Student: The target is a HEAT repeat domain-containing protein from Rosistilla, perhaps just one domain of it. The binder is an antibody Fv with a heavy chain (HC) and a light chain (LC).
Target sequence: MPELEEVIDQLWLHNTFAEDPWTVDRAFAAIRDDGEIAIDGLIWALGHKDVGLKLLALRLLREFGEEAKRALQAVEKCLLDGNRLVRIAAGETVRLMQKFADQV
Starting binder: VH: EVQLVESGGGLVQPGGSLRLSCVASGLDFNPYAMSWVRQAPGKGLEWVSAILSLSGDTYYSDSVKGRFTISRDSSMNTLYLQMDSLRVEDTAVYFCARTDFIYDEDENDLYILREYWGQGTLVTVSS VL: QSVVTQPPSVSAAPGQKVTISCSGGSFDLDGDSLSWYQQLPGTAPKLLIYDASFRPSGIPDRFSGSKSGTSATLDITGLQTGDEADYYCGTMDFDKAYYVFGGGTKLTVL

Co-folded model of the target and the binder:
């Protein structure tokens, strides 16, 4: 619970309208060692209405790679998002995660 | 070529049940949604239900919630619609549809949709 | 329940242009999840436009979609007798997690 709140705080701190590789690198560094709690925070962000937060979460899920494959179901719902940028980012993320599933 | 073929329609009395099937062939490896859409005689399209390919999450219109159940077999090539407690207003042609979500990093349009429809199967609910 | 409104019918001569409107009191036009469908007599619907303005492969460019304010439009130019059909818009209602079609527009080519 307290650890999840810390992840959520980091996501809001790094929330940005436009994807910026520098910001993505800092956000990832802030949460990458939190393991499953980081993934829980990213799944939470995918359910939020804020477009920037969803885009950041999708981008960070791609950085986690195979470790984040349990998020695939939540990412799939973003293929139905009202925002086209979110749908594009979701498509890229699902495609990447399916490559990991096929390799196993 | 993707093909969708519905079956299982027929005549049934109010309160009865039917199970519709939709057999798909020629499928690509993409995330997709499958849907049931119905059209009463002389009327417009009405979305009924959908299921997502990866999560298996299901969605229902308010008009059918609690009475209809969407499902698929483990091979994921057959979609079902179990229709219980049928009413006269459920009379319609029922179409099966599949929407593929295609991410193509090599094209200017990185994200495209392809959608496929079956020919429909008629359900008549009449006393 | 979201209500999506279309004119019940439109008509024009072969070679002309027709515009079909789609509006909903509750659908969010900042979201781009609006589609257009053609249903020829006695057939299943066919997707013409997705995400307001994108054409699937195989749809000719005389079909075009756009979105402005609280409404969307489908333009059909160079009308052919084979375009005589019913046309539906459809969109996702993300608050209710369900899909909604408009009431449909019958196009007559005179």
């Amino acid at each position: 619970m307290p650890e999840l709140e810390e992840v959520i705080d980091q996501l809001w701190l790094h929330n940005t309208f436009a994807e910026d590789p520098w910001t993505v690198d800092r956000a990832f560094a802030a949460i990458r060692d939190d393991g499953e709690i980081a993934i829980d925070g990213l799944i939470w962000a995918l359910g939020h209405k804020d477009v920037g937060l969803k885009l950041l979460a999708l981008r960070l899920l791609r950085e986690f790679g195979e470790e984040a494959k349990r998020a695939l179901q939540a990412v799939e719902k973003c293929l139905l998002d009202g925002n086209r940028l979110v749908r594009i980012a979701a498509g890229e993320t699902v495609r990447l995660m399916q490559k990991f599933a096929d390799q196993v | 070529e993707v093909q969708l073929v519905e079956s299982g329609g027929g005549l049934v009395q109010p309160g009865g049940s039917l199970r519709l099937s939709c057999v798909a062939s020629g499928l690509d490896f993409n995330p997709y949604a499958m849907s049931w859409v119905r059209q009463a005689p002389g009327k417009g399209l009405e979305w009924v239900s959908a299921i997502l390919s990866l999560s298996g999450d299901t969605y229902y219109s308010d008009s059918v919630k609690g009475r209809f159940t969407i499902s698929r077999d483990s091979s994921m090539n057959t979609l079902y619609l179990q229709m219980d407690s049928l009413r006269v207003e459920d009379t319609a042609v029922y179409f099966c549809a599949r929407t593929d979500f295609i991410y193509d990093e090599d094209e200017n349009d990185l994200y495209i949709l392809r959608e496929y429809w079956g020919q429909g199967t008629l359900v008549t609910v009449s006393s | 329940q979201s209500v999506v409104t279309q004119p019940p019918s439109v008509s024009a001569a072969p070679g002309q242009k027709v515009t079909i409107s789609c509006s909903g009191g509750s659908f969010d036009l900042d979201g781009d999840s609006l589609s257009w469908y053609q249903q020829l007599p006695g057939t299943a619907p066919k997707l013409l436009i997705y995400d307001a303005s994108f054409r699937p492969s195989g749809i000719p460019d005389r079909f075009s979609g756009s979105k402005s304010g609280t409404s969307a439009t489908l333009d059909i130019t160079g009308l052919q007798t084979g375009d005589e059909a019913d046309y539906y818009c459809g969109t996702m209602d993300f608050d209710k997690a369900y899909y909604v079609f408009g009431g449909g527009t019958k196009l007559t080519v005179l």
Where on the target does the binder sit?

Tutor: Mostly on helices. Target L72, L79, L80, I88 and V94 offer greasy surface, while E76, K77, R84, R87 and E92 supply charge, and D81 and G82 form a loop at one edge. HC covers most of this, with P31, L52, S53, L54, S55, D57, F101, Y103 and Y111. LC adds D32, D51, F54, M92 and F94. Numbering simply runs along each chain. The structures and the binding outcomes alike are computed, not measured, so every effect we discuss is a prediction.

Student: Take HC F101R plus LC F54Q. Does this candidate damage binding to the target?

Tutor: It does; predicted binding suffers badly, and the starting design stays the running best. HC F101 packs on target L79 and L80, and LC F54 packs on R84. Neither new side chain is placed reliably by the model. A charged arginine probably suits the two leucines poorly, but the pair can't be split into separate effects.

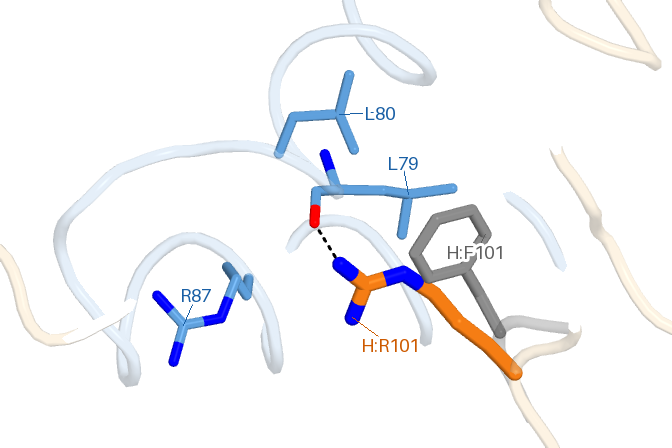
HC F101R, with the old side chain in gray, the new one in orange and target L79, L80 and R87 in blue. Here and below, any dashes link polar atoms that lie close in one sampled model; the text goes by what most predictions agree on, which may be fewer bonds.

Student: What happens to binding when the binder carries HC L54S?

Tutor: It probably deteriorates, so this replacement is dropped. HC L54 packs on target L72 and E76, and its backbone hydrogen-bonds to E76. The model can't settle where S54 goes. Serine is smaller and polar, so lost greasy contact with L72 is a likely reason.

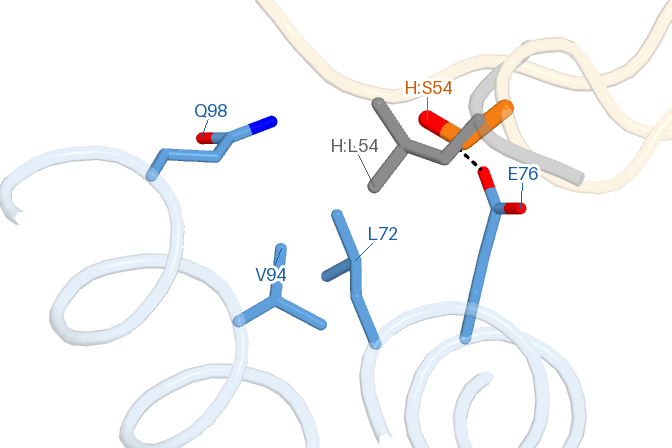
HC L54S beside target L72, E76, V94 and Q98.

Student: Will the target be bound less tightly after HC D109T?

Tutor: No, about equally tightly, by prediction. The running best is unchanged. D109 has no steady target contact, and neither does T109, which fits the flat result. HC Y111 does lose its packing on target R87, apparently at little cost.

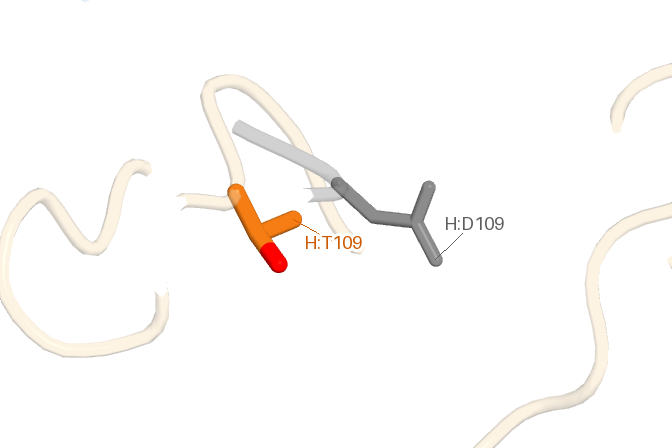
HC D109T, with no target residue close enough to be drawn.

Student: HC L54S again, now joined to HC F101L. How does binding shift, if at all?

Tutor: It shifts sharply downward in the predictions, and the running best holds. L54 again gives up its place on target L72 and E76, and F101 its packing on L79 and L80; neither replacement gets a trustworthy position. L54S alone is already predicted to be worse. The larger drop here hints that leucine is a poor stand-in for the aromatic ring at 101, though F101L is never tested by itself.

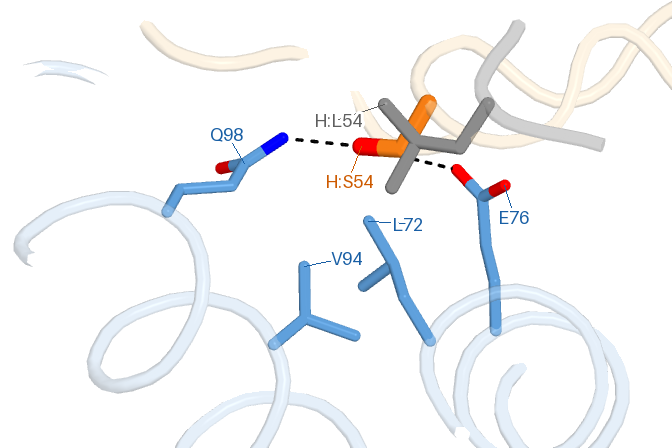
HC L54S, from the candidate that also carries HC F101L, near target L72, E76, V94 and Q98.

Student: Over to LC. Would the binder bind better or worse after D51E?

Tutor: Neither; it is predicted to be similar, and D51 stays. D51 forms salt bridges with target R84 and R87. E51 keeps both and also packs on R84, while LC D32 loses its backbone hydrogen bond with G82. The retained negative charge probably matters more than the extra length.

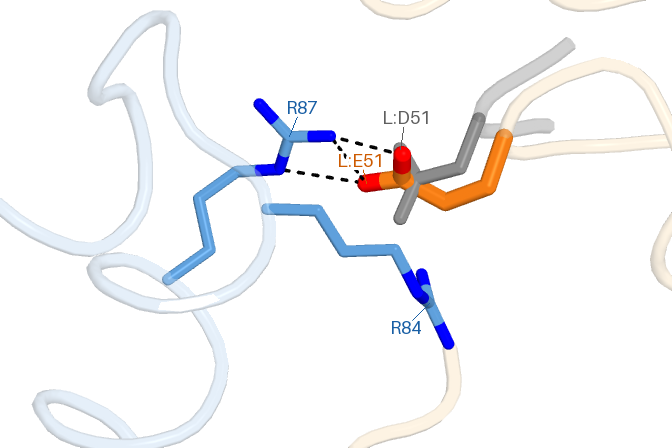
LC D51E facing target R84 and R87.

Student: Does HC L54M compromise binding relative to the running best?

Tutor: No, it matches it in the predictions, so L54 is kept. M54 still packs on target L72 and E76, keeps the backbone hydrogen bond to E76, and reaches V94 and Q98 as well. Both side chains are large and nonpolar, which may be what this spot needs; the added contacts bring no visible gain.

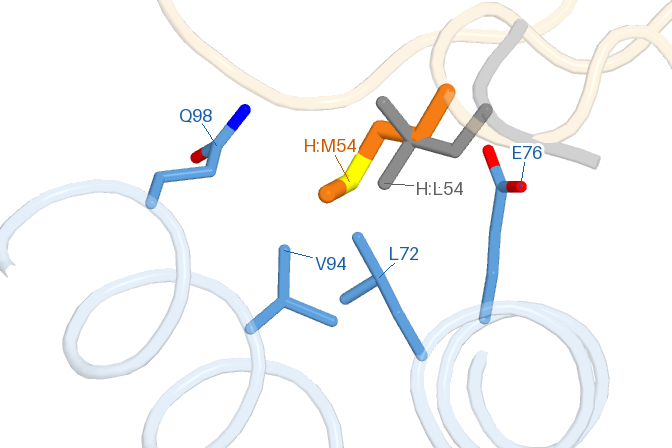
HC L54M with target L72, E76, V94 and Q98.

Student: Consider LC D32N plus LC S33D. Does the pair damage binding?

Tutor: It does; predicted binding suffers, and neither replacement is carried forward. D32 packs on target R84 and shares a backbone hydrogen bond with G82, while S33 only grazes G82 and R87. The new contacts can't be read with any assurance. Losing D32's negative charge near arginines could hurt, but S33D changes at the same time.

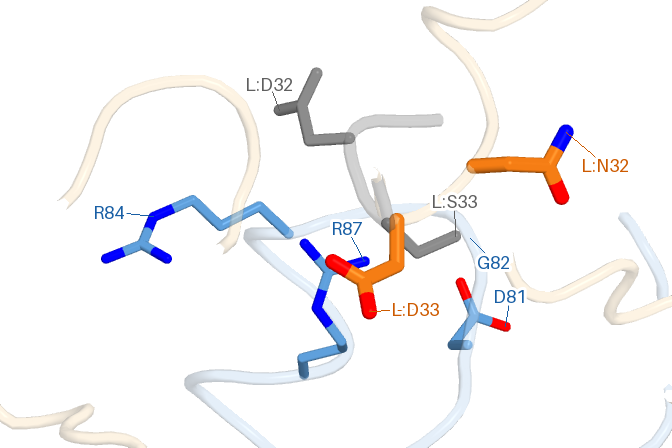
LC D32N and LC S33D laid onto the earlier design's pose, with target D81, G82, R84 and R87.

Student: What happens to binding with HC S53D plus LC A52V?

Tutor: It probably improves, and this candidate becomes the running best. S53 makes side-chain and backbone hydrogen bonds to target E76; D53 keeps only the backbone one. LC residue 52 touches nothing before or after. Elsewhere, HC Y32 now packs on L79 and L80 and hydrogen-bonds to the backbone of L79, while HC P31 leaves L79 and V94 and HC D57 loses its salt bridge with K77. These mixed changes don't explain the gain, especially as an acid beside E76 would normally be unfavorable. Neither replacement can claim the credit.

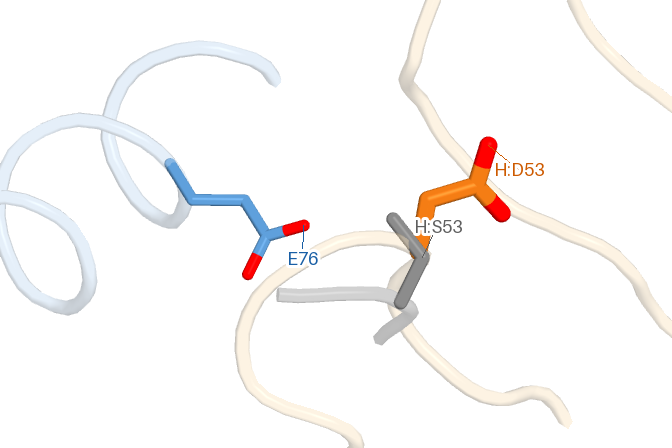
HC S53D next to target E76.

Student: On that new background, will the target be bound less tightly after HC L54G?

Tutor: Yes, much less tightly, according to the predictions, so L54 remains. Its packing on target L72 and E76 has no dependable substitute in the model. Glycine has no side chain to cover L72, which agrees with serine failing here and methionine holding level.

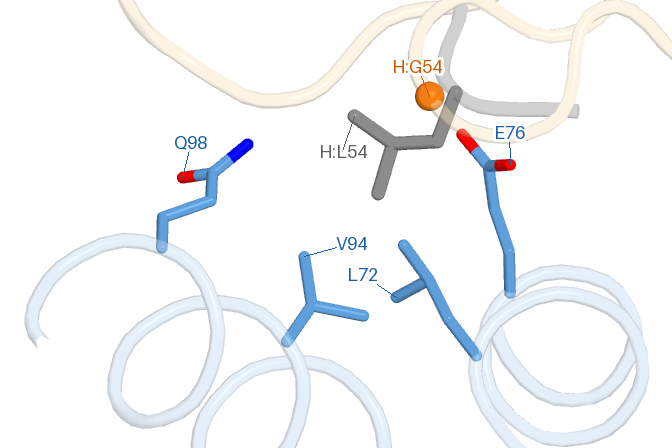
HC L54G near target L72, E76, V94 and Q98.

Student: And HC Y103N plus LC D32F: how does binding shift, if at all?

Tutor: It shifts downward, by prediction, and the running best stands. HC Y103 now packs on target R95. LC D32 packs on N83 and R84, hydrogen-bonds with G82 and the backbone of R84, and forms a salt bridge with R87. The model leaves both new side chains unresolved. Phenylalanine can't replace D32's charge, a plausible part of the loss, but Y103N may contribute too.

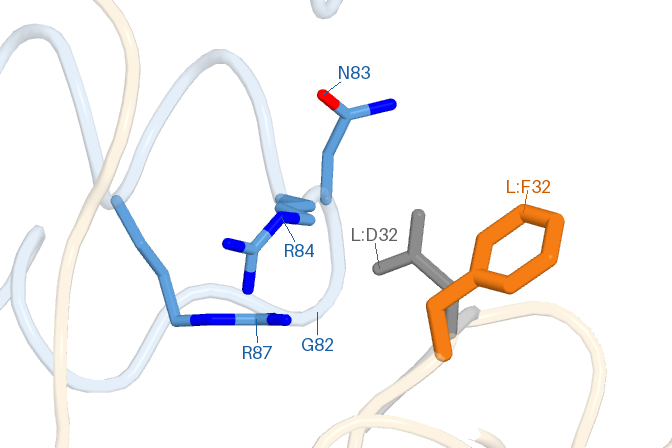
LC D32F, from the candidate that also carries HC Y103N, with target G82, N83, R84 and R87.

Student: Would the binder bind better or worse after HC S55T plus HC L110M?

Tutor: Worse, apparently, in the predictions; both are left out. S55 packs on target Q73 and hydrogen-bonds to E76 through side chain and backbone, whereas L110 only just reaches I88. Neither new residue is positioned clearly. Threonine's extra bulk may fit badly in S55's close contacts, but the two replacements aren't separated.

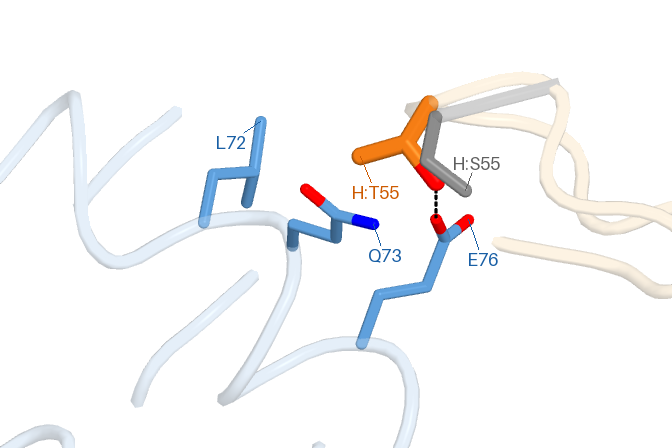
HC S55T, from the candidate that also carries HC L110M, with target L72, Q73 and E76.

Student: LC D32Q comes alone. Does it compromise binding relative to the running best?

Tutor: Yes, it is predicted to compromise it, so D32 stays. This is the cleanest test of the position: D32's salt bridge with target R87 and its contacts around G82, N83 and R84 are at stake, and Q32 has no reliable placement. Glutamine is polar but neutral, so the missing charge is a reasonable explanation, consistent with the asparagine and phenylalanine candidates.

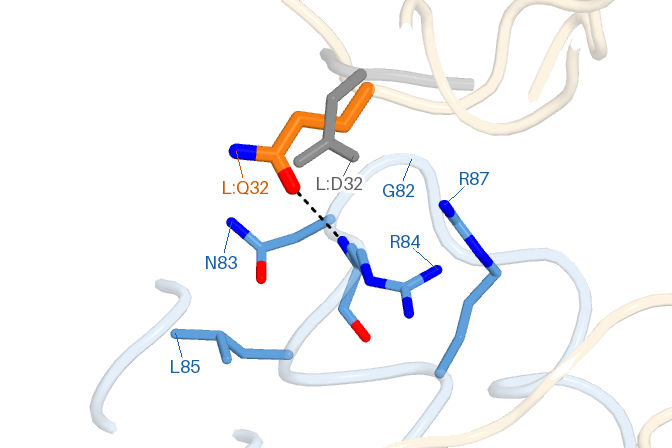
LC D32Q with target G82, N83, R84, L85 and R87.

Student: Does HC F29S damage binding to the target?

Tutor: It doesn't; predicted binding improves, and F29S joins the running best. F29 packs on target Q98, while S29 hardly reaches it. Meanwhile HC P31 regains V94, F101 packs on L80 again and Y103 on G91, as Y32 gives up its contacts with L79 and L80. A greasy ring against polar Q98 may have been worth little, though the contacts don't prove that.

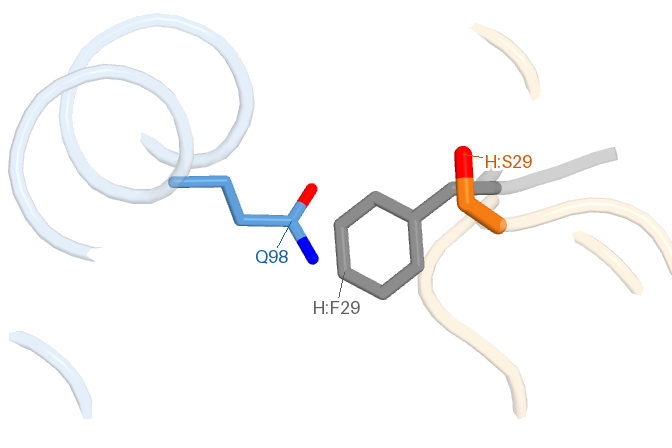
HC F29S beside target Q98.

Student: What happens to binding when LC carries D51F plus F94W?

Tutor: It probably deteriorates a great deal, and both originals remain. D51 holds salt bridges with target R84 and R87; F94 packs on L80, D81 and G82. The new side chains have no settled positions. Phenylalanine removes the charge that D51E preserved, a likely problem, but tryptophan's larger size could also matter.

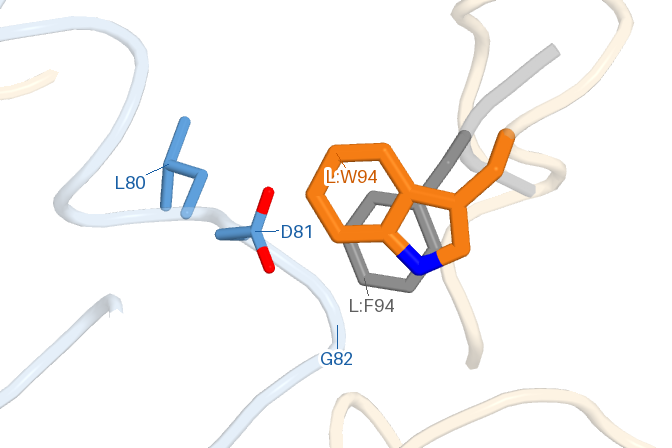
LC F94W, from the candidate that also carries LC D51F, with target L80, D81 and G82.

Student: Will the target be bound less tightly after HC L52N plus LC F94V?

Tutor: Yes, far less tightly, as predicted, so the running best doesn't move. HC L52 packs on target E76 and L80, and LC F94 on L80, D81 and G82. Neither replacement is modelled with certainty. Both leave less greasy surface for L80, one by polarity and one by size, which may explain the drop without dividing the blame.

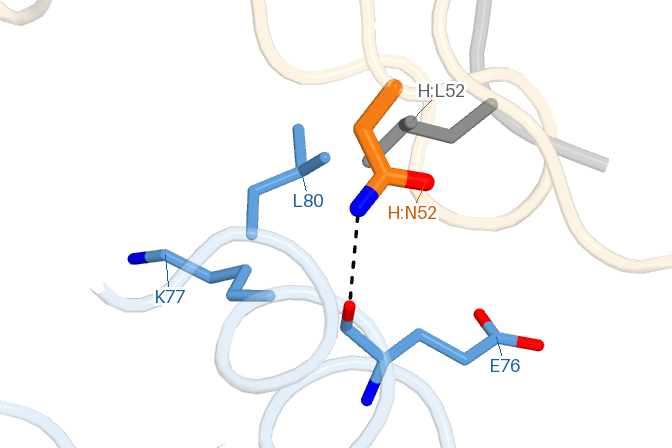
HC L52N, from the candidate that also carries LC F94V, with target E76, K77 and L80.

Student: Now HC A33L plus LC S33D. How does binding shift, if at all?

Tutor: It shifts upward in the predictions, and both replacements are carried forward. HC L33 lightly touches target L80, where A33 has no steady contact, and LC D33 packs on G82. HC D57 also gains packing on Q73 and HC Y59 on L80, while LC F94 leaves G82. Extra nonpolar surface near L80 may help, but the pair shares any credit. LC S33D also appeared in the weaker pair with D32N, so its effect depends on its company or background.

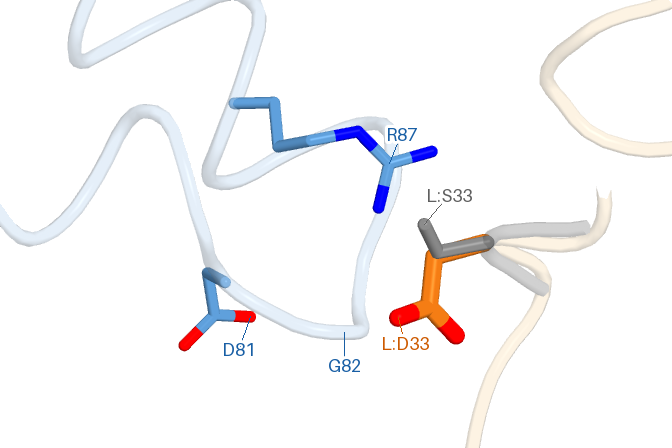
LC S33D, from the candidate that also carries HC A33L, with target D81, G82 and R87.

Student: Would the binder bind better or worse after HC R114I?

Tutor: Better, by a large predicted margin, and it becomes the running best. Neither R114 nor I114 steadily touches the target, but the whole pose shifts. HC L52 gains packing on target K77, and L54 gains packing and a backbone hydrogen bond with Q73; S55 and D57 give up their Q73 contacts. That exchange doesn't account for so large a gain, so the cause stays open.

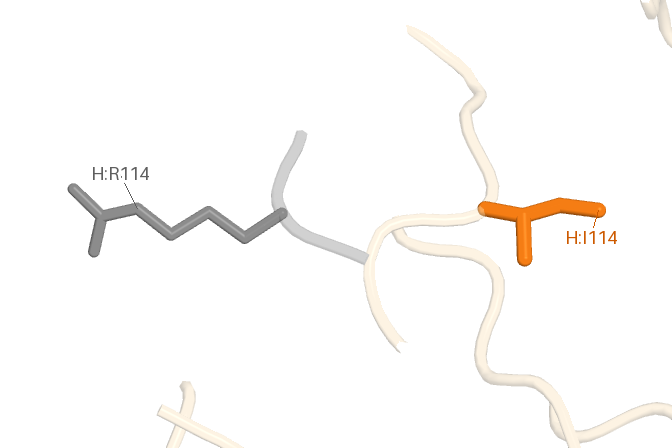
HC R114I, with the old binder laid onto the new pose and no target residue close enough to be drawn.

Student: So which design is the overall best?

Tutor: This last one, predicted to be far better than the start. It carries HC F29S, A33L, S53D and R114I, plus LC S33D and A52V.
Final binder: VH: EVQLVESGGGLVQPGGSLRLSCVASGLDSNPYLMSWVRQAPGKGLEWVSAILDLSGDTYYSDSVKGRFTISRDSSMNTLYLQMDSLRVEDTAVYFCARTDFIYDEDENDLYILIEYWGQGTLVTVSS VL: QSVVTQPPSVSAAPGQKVTISCSGGSFDLDGDDLSWYQQLPGTAPKLLIYDVSFRPSGIPDRFSGSKSGTSATLDITGLQTGDEADYYCGTMDFDKAYYVFGGGTKLTVL

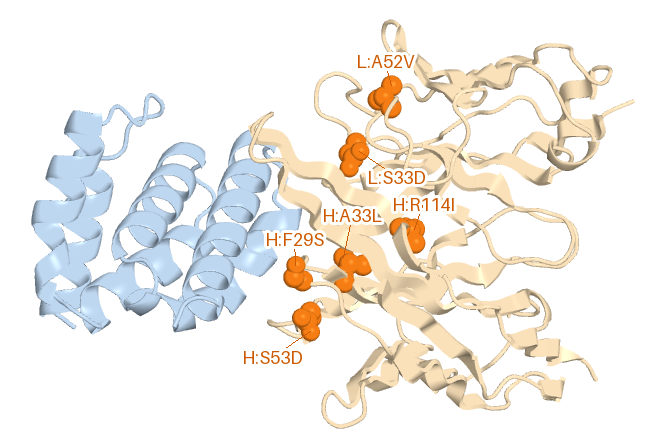
The whole final complex, with the target in pale blue, the binder in pale orange and the side chains that differ from the start as orange spheres.

Student: What does this target want from a binder?

Tutor: The predictions favor a greasy HC core over the leucine-rich helices. At HC 54, keep a large nonpolar side chain: leucine and methionine rank alike, while serine and glycine lose. HC L52 and F101 and LC F94 also seem to need their nonpolar surface around target L80, and F101 its ring, but their replacements were only tried in pairs. HC Y103, over G91, E92 and R95, looks worth keeping with the same caution, as does the small, polar S55 at E76.

Charge should complement the target. HC D57 pairs with K77 in the final model, though it was never varied. LC 51 tolerates either acid in the earlier pose, and LC 32 favors aspartate over glutamine there. Yet neither LC residue is among the final model's main contacts, so those lessons may not carry over fully. HC D109 now forms a salt bridge with R84, so the earlier neutral result with threonine may no longer apply.

Avoid shrinking HC 54, and be wary of putting polar or charged groups against the leucines. Don't dismiss positions away from the contact surface either: HC R114I shows that a residue without steady target contact can accompany a large predicted gain.